# A helical minibinder against an immunity protein 30 domain

The starting design is a helical minibinder of 73 residues, set against an immunity protein 30 domain-containing protein from Chitinophaga. All structures and effects on binding described here are computed, not measured.

Target: MMTTDEIIKALTSFEPDGRSNDDNISYFYELMEALKHNADKDKAIEPIFRLIEKHPHIDYGSPGPLAHTLESFHEFYHEPLFASLDRRPTPLTVWMLNRLTNADQNYLEHKTLVEKMHSLLQHPELDDLTRSAVEDFVDFQDHPGEE

Starting design: DKQRERLRRMIADVAVKYGLRGQISDEDFEELVDEVYRALKERGTLRRFLYGEEDALMEELLPYIEAVIERKR

A model of the two together, with the target as the first chain:
Amino acid sequence: MMTTDEIIKALTSFEPDGRSNDDNISYFYELMEALKHNADKDKAIEPIFRLIEKHPHIDYGSPGPLAHTLESFHEFYHEPLFASLDRRPTPLTVWMLNRLTNADQNYLEHKTLVEKMHSLLQHPELDDLTRSAVEDFVDFQDHPGEE
Amino acid sequence: DKQRERLRRMIADVAVKYGLRGQISDEDFEELVDEVYRALKERGTLRRFLYGEEDALMEELLPYIEAVIERKR
Repeated sequence: MMTTDEIIKALTSFEPDGRSNDDNISYFYELMEALKHNADKDKAIEPIFRLIEKHPHIDYGSPGPLAHTLESFHEFYHEPLFASLDRRPTPLTVWMLNRLTNADQNYLEHKTLVEKMHSLLQHPELDDLTRSAVEDFVDFQDHPGEE
Repeated sequence: DKQRERLRRMIADVAVKYGLRGQISDEDFEELVDEVYRALKERGTLRRFLYGEEDALMEELLPYIEAVIERKR
């Protein structure tokens, strides 16, 4: 049984070297399964975001165990998500912003979230892959009923 | 096509999650992706499932995957 501190150490030291996408995803499923029963599991929220920022271009799933674990904290993941996006937008955290935008039924918060997503296009550390993701999600939010 | 590639990844993730990916050849997998892609486009629901209701899409994909496996084997 892994403690939360052991899981955080594993997340912090993670390197994708030589692993397939499926191996990475399976590993994260194992870590998140181990975490979910720990009383102090919320200690992992920031380390998970830091991992995603450190390795923005690996395949985490659709959206995968890290995103689902973070979202299981309900509103408590929101401020950490916004802080992560401010530091470095990534395809996964932009996708999580889109998922939050889809879930929000308050029209003021929805408009604010869409405006936040648009602002990411100006982020100084926005890489090309993440820019492409932001463009797709912005287009969806601006035209949600069109195919 | 970016939408087809996004769909491919989602189908692959469902197949891997349920231990089914290894039962589908790469060629048959591409045919599956094309079938689902056409079906969602014809329904007018592709963008909604890819970007708005991903969880609902994931629930729909398993029967498609199982049907391909049964048809080919």

The binder's first helix runs from the target's Asp136 past Trp95 to a loop bearing Asp59, Gly61 and Ser62. Its third helix lies against the target's Phe137, Phe140 and C-terminal tail, and its fourth begins beside the target's Trp95 and Arg99. Each variant is compared with the template, the best design up to that point.

## The Ser62 loop and the tail

Changing binder aspartate 13 to glutamate has a neutral predicted effect. Both acids rest against the target's Gly61 and Ser62 and hydrogen-bond to the serine. The longer one also reaches target Tyr29 and is no longer close to the like charge of Asp59, but binder Arg9 loses its salt bridge to that aspartate. These changes may offset each other, and the template stays.

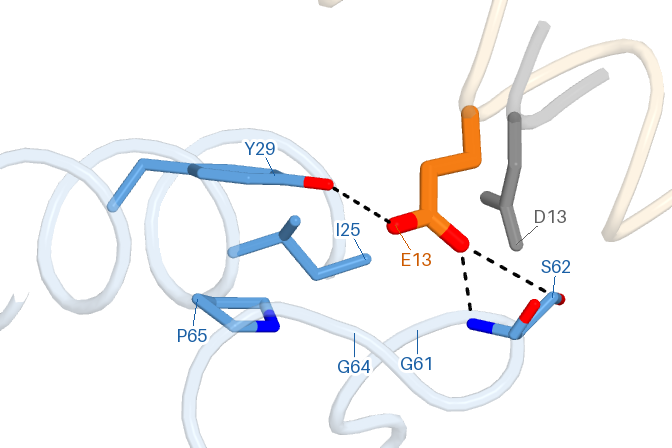
Aspartate 13 to glutamate near Tyr29, Gly61 and Ser62, with the old side chain gray, the new one orange and target residues blue. Here and below, any dashes link polar atoms that lie close in one sampled model; a bond that most other predictions lack is treated as absent in the text.

Threonine 45 to valine, in the binder's third helix, gives a predicted gain. The substitution exchanges a hydroxyl for a methyl group, and either side chain only grazes the target's Glu147. Elsewhere, binder Asp55 acquires a hydrogen bond to target His68, but that bond also appeared in the preceding variant, so the contacts do not explain the gain. This variant becomes the template.

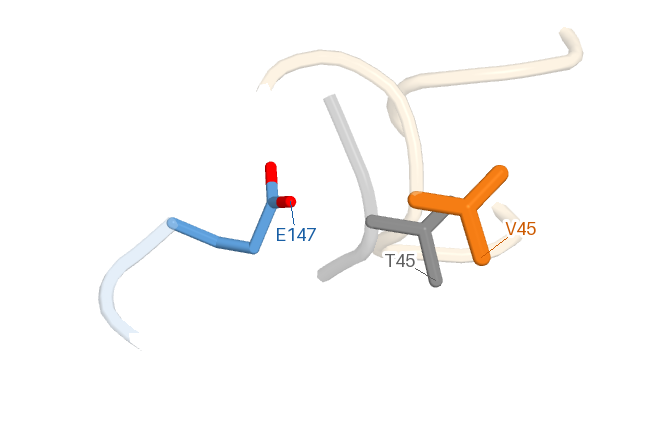
Threonine 45 to valine, with the target's Glu147.

## The Trp95 helix and the aromatic patch

With binder glutamate 54 changed to glutamine, the predicted effect is strongly negative. The amide still lies against the target's Trp95 and hydrogen-bonds to it, but the salt bridge to target Arg99 is gone. Since the two side chains are almost the same shape, the missing charge is the likely cause.

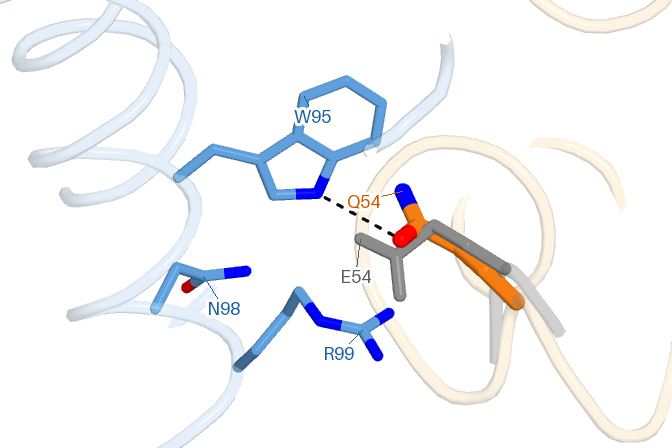
Glutamate 54 to glutamine, with the target's Trp95, Asn98 and Arg99.

A large predicted loss follows from binder tyrosine 51 to alanine. The tyrosine nestles against the target's Asp136, Phe137 and Phe140, while its backbone hydrogen-bonds to Asn98 and Asn102. Alanine keeps the backbone bonds and still touches both phenylalanines, but no longer reaches Asp136. A methyl group presumably covers too little of this aromatic surface, and new hydrogen bonds along the binder's first helix do not compensate.

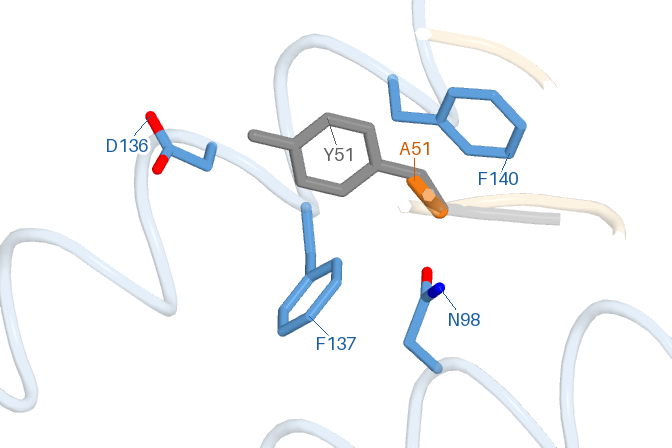
Tyrosine 51 to alanine among the target's Asn98, Asp136, Phe137 and Phe140.

## The acidic borders

Binder alanine 12 to arginine leaves predicted binding about where it was. Alanine has no stable contact with the target, whereas arginine forms salt bridges to its Asp22 and Asp59. The cost of desolvating and ordering a flexible side chain may cancel their benefit, and alanine is retained.

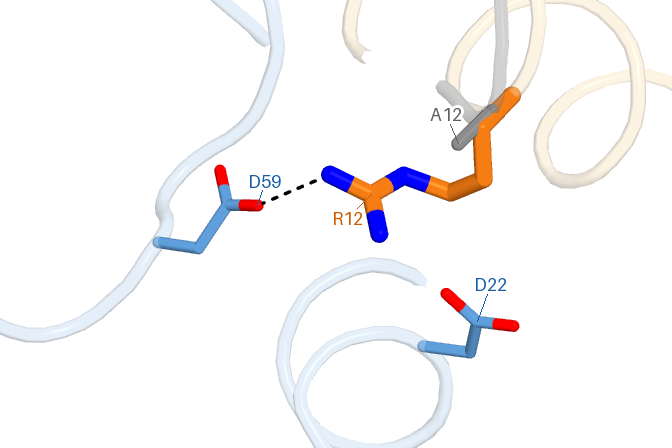
Alanine 12 to arginine, with the target's Asp22 and Asp59.

Lysine 17 to valine, further along the same binder helix, is also predicted to be neutral. Both residues lean on the target's Tyr29, which suggests that this contact needs only some hydrocarbon surface. Binder Arg47 loses its close fit against target Glu147 without evident cost. The template keeps lysine.

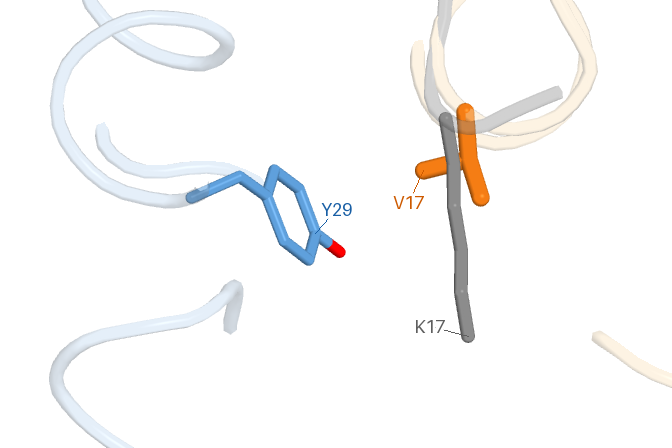
Lysine 17 to valine beside the target's Tyr29.

For binder arginine 47 to proline, the predicted effect is negative. Arginine forms a salt bridge with the target's Asp139, hydrogen-bonds to the backbone of Asp139, His143 and Glu146, and lies along Phe140 and the tail. Proline retains only a contact with Glu147. It has no hydrogen-bond donor and fits poorly within helices, either of which could contribute to the loss.

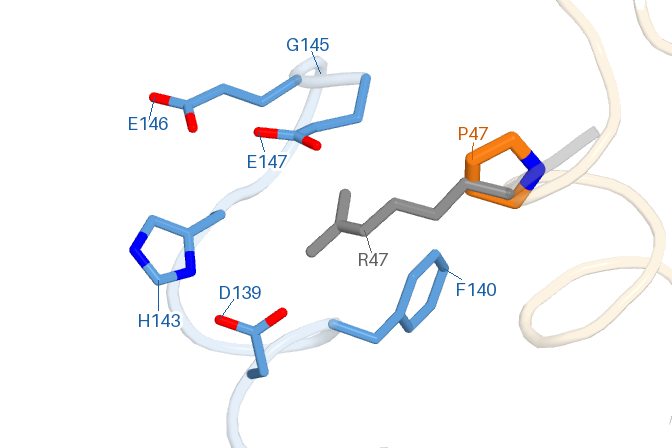
Arginine 47 to proline, with the target's Asp139, Phe140, His143, Glu146 and Glu147.

## The site facing Arg99

Substituting binder glutamate 54 to arginine brings a large predicted loss. The new side chain leaves the target's Trp95 and Arg99 and hydrogen-bonds to the backbone of Ser62 instead. The neighbouring binder Asp55 also loses its bonds to target His68 and Arg99. Repulsion between the two arginines plausibly disturbs the whole site.

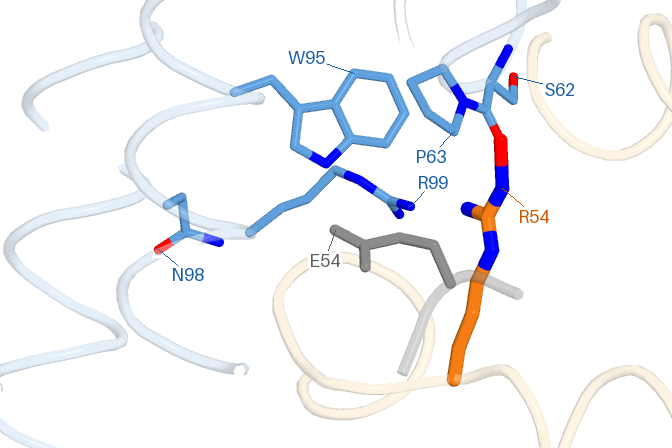
Glutamate 54 to arginine, with the target's Ser62, Trp95 and Arg99.

The predicted effect of glutamate 54 to leucine is strongly negative as well. Leucine makes no lasting contact with the target, even with the nearby ring of Trp95. An amide, a cation and a hydrocarbon all fare badly here and all lack the salt bridge to Arg99, which points to a need for the carboxylate. Glu54 remains in the template.

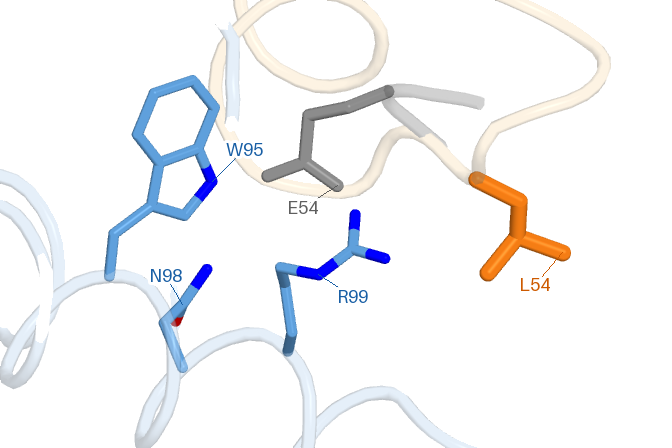
Glutamate 54 to leucine, with the target's Trp95, Asn98 and Arg99.

## The flanks of the interface

Binder valine 16 to lysine produces no appreciable predicted change. Lysine preserves valine's contact with the target's Asp22 and adds a salt bridge to it. As at position 12, an extra ion pair on this edge seems to be worth little, and valine stays.

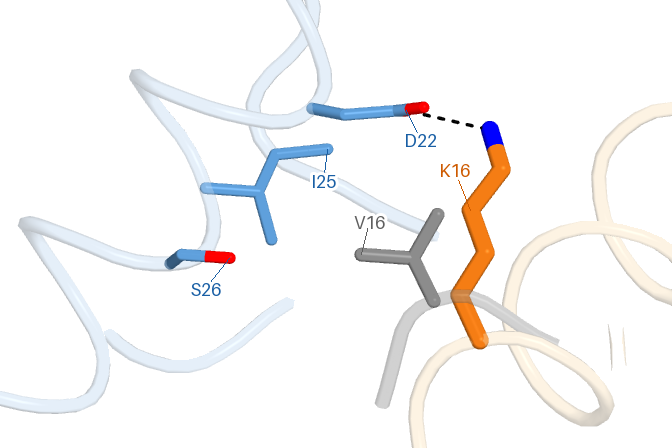
Valine 16 to lysine near the target's Asp22, Ile25 and Ser26.

Aspartate 13 to glutamate, now made in the template carrying Val45, results in a predicted loss. Glutamate again hydrogen-bonds to the target's Tyr29 and the backbone of Ser62, and stays against Gly61. This time it gives up aspartate's snug contact with Ser62, which may account for the difference. A substitution that is neutral in one background need not be neutral in the next.

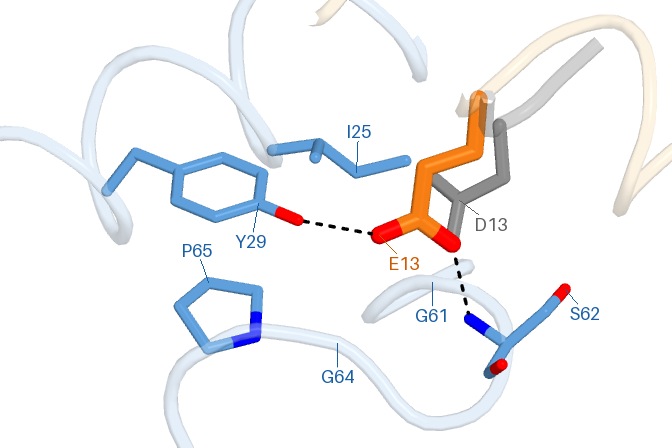
Aspartate 13 to glutamate, with the target's Tyr29, Gly61 and Ser62.

Neither gain nor loss is predicted for binder leucine 46 to phenylalanine. Leucine only brushes the target's Glu147, and phenylalanine bonds to that residue through its own backbone. The ring itself finds no partner on the target, and it is not adopted.

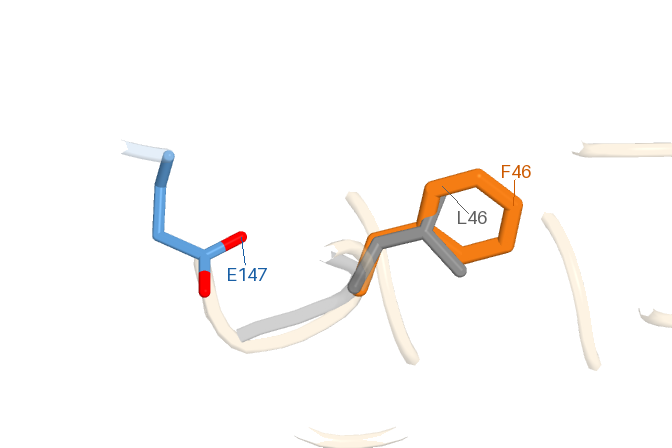
Leucine 46 to phenylalanine near the target's Glu147.

Binder arginine 47 to phenylalanine carries a large predicted loss. The ring lies against the target's Asp139, Phe140, Glu146 and Glu147, but cannot reproduce arginine's salt bridge or side-chain hydrogen bonds. Further away, binder Glu54 loses its salt bridge to target Arg99, and binder Asp55 its bond to target His68. Taken with the proline variant, this suggests that the tail needs a positively charged hydrogen-bond donor, and that bulk is no substitute.

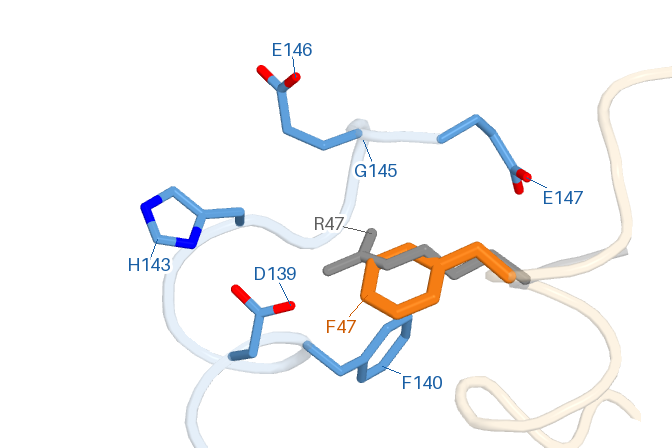
Arginine 47 to phenylalanine among the target's Asp139, Phe140, Glu146 and Glu147.

At the binder's N-terminus, lysine 2 to arginine has essentially no predicted effect. The salt bridge to the target's Asp136 survives, while the close fit against that residue and a hydrogen bond to Ser132 are lost. Either cation appears to serve, and lysine is kept.

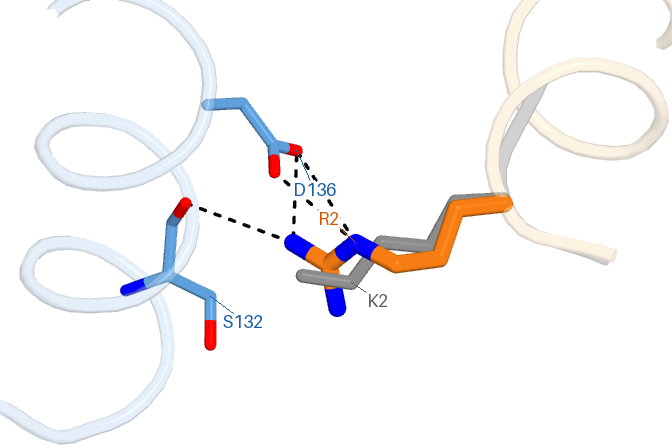
Lysine 2 to arginine, with the target's Ser132 and Asp136.

When binder aspartate 13 is changed to asparagine, the predicted effect is positive. Aspartate hydrogen-bonds to the backbone of the target's Ser62. Asparagine stays against Gly61 and hydrogen-bonds to both Ser62 and Asp59. Its amide can donate to a carboxylate that an acid would repel, which probably explains why it helps where glutamate does not. The variant becomes the template.

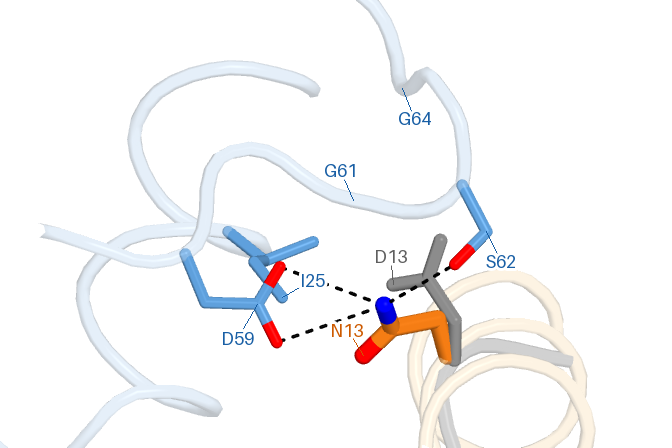
Aspartate 13 to asparagine, with the target's Asp59, Gly61 and Ser62.

Arginine 21 to histidine, in a binder loop, is neutral in the prediction. Arginine scarcely reaches the target's Asp22, and histidine settles against it. This peripheral contact seems to add little, so the template keeps arginine.

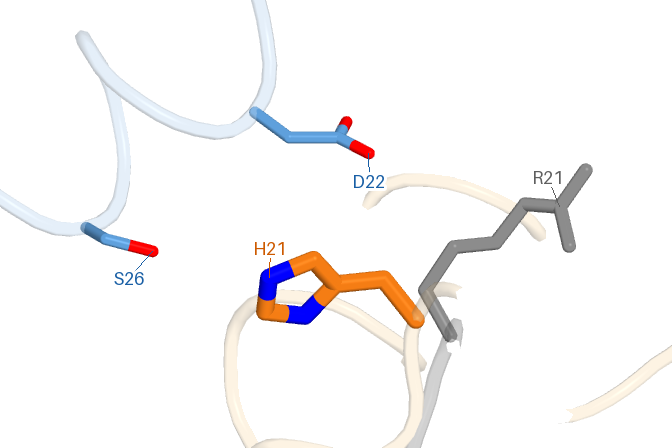
Arginine 21 to histidine near the target's Asp22 and Ser26.

## The interface as a whole

The best design carries threonine 45 to valine and aspartate 13 to asparagine. Its predicted gain over the starting design is large, and its interface is modelled with confidence.

Final design: DKQRERLRRMIANVAVKYGLRGQISDEDFEELVDEVYRALKERGVLRRFLYGEEDALMEELLPYIEAVIERKR

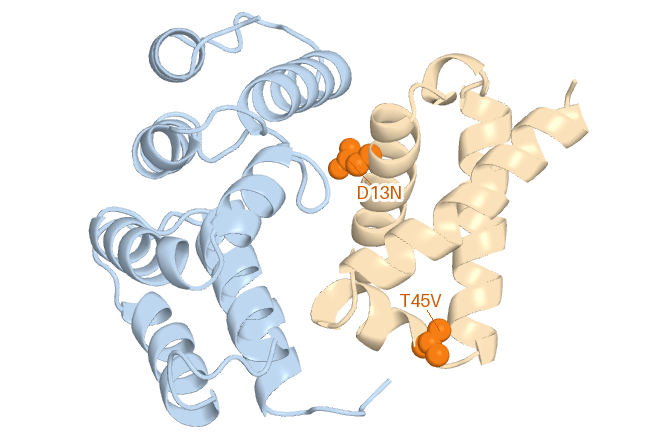
The final complex, with the target pale blue, the binder pale orange and the side chains that differ from the start as orange spheres.

The predictions favor a binder that rests on three side chains. Glu54 supplies a carboxylate for the target's Arg99 and Trp95, Tyr51 lays an aromatic ring against Phe137 and Phe140, and Arg47 offers charge and hydrogen bonds to Asp139 and the backbone of the tail. At binder position 13 they favor a short, neutral amide that can bond to the target's Asp59 and Ser62. At position 45 they prefer valine to threonine, for reasons that remain unclear.

They argue against removing or reversing the charge at binder position 54, shrinking position 51, placing a nonpolar residue at 47, or lengthening the acid at 13. Binder positions 2, 12, 16, 17, 21 and 46 tolerate the substitutions tried, but added salt bridges along the acidic edge near the target's Asp22 bring no predicted gain.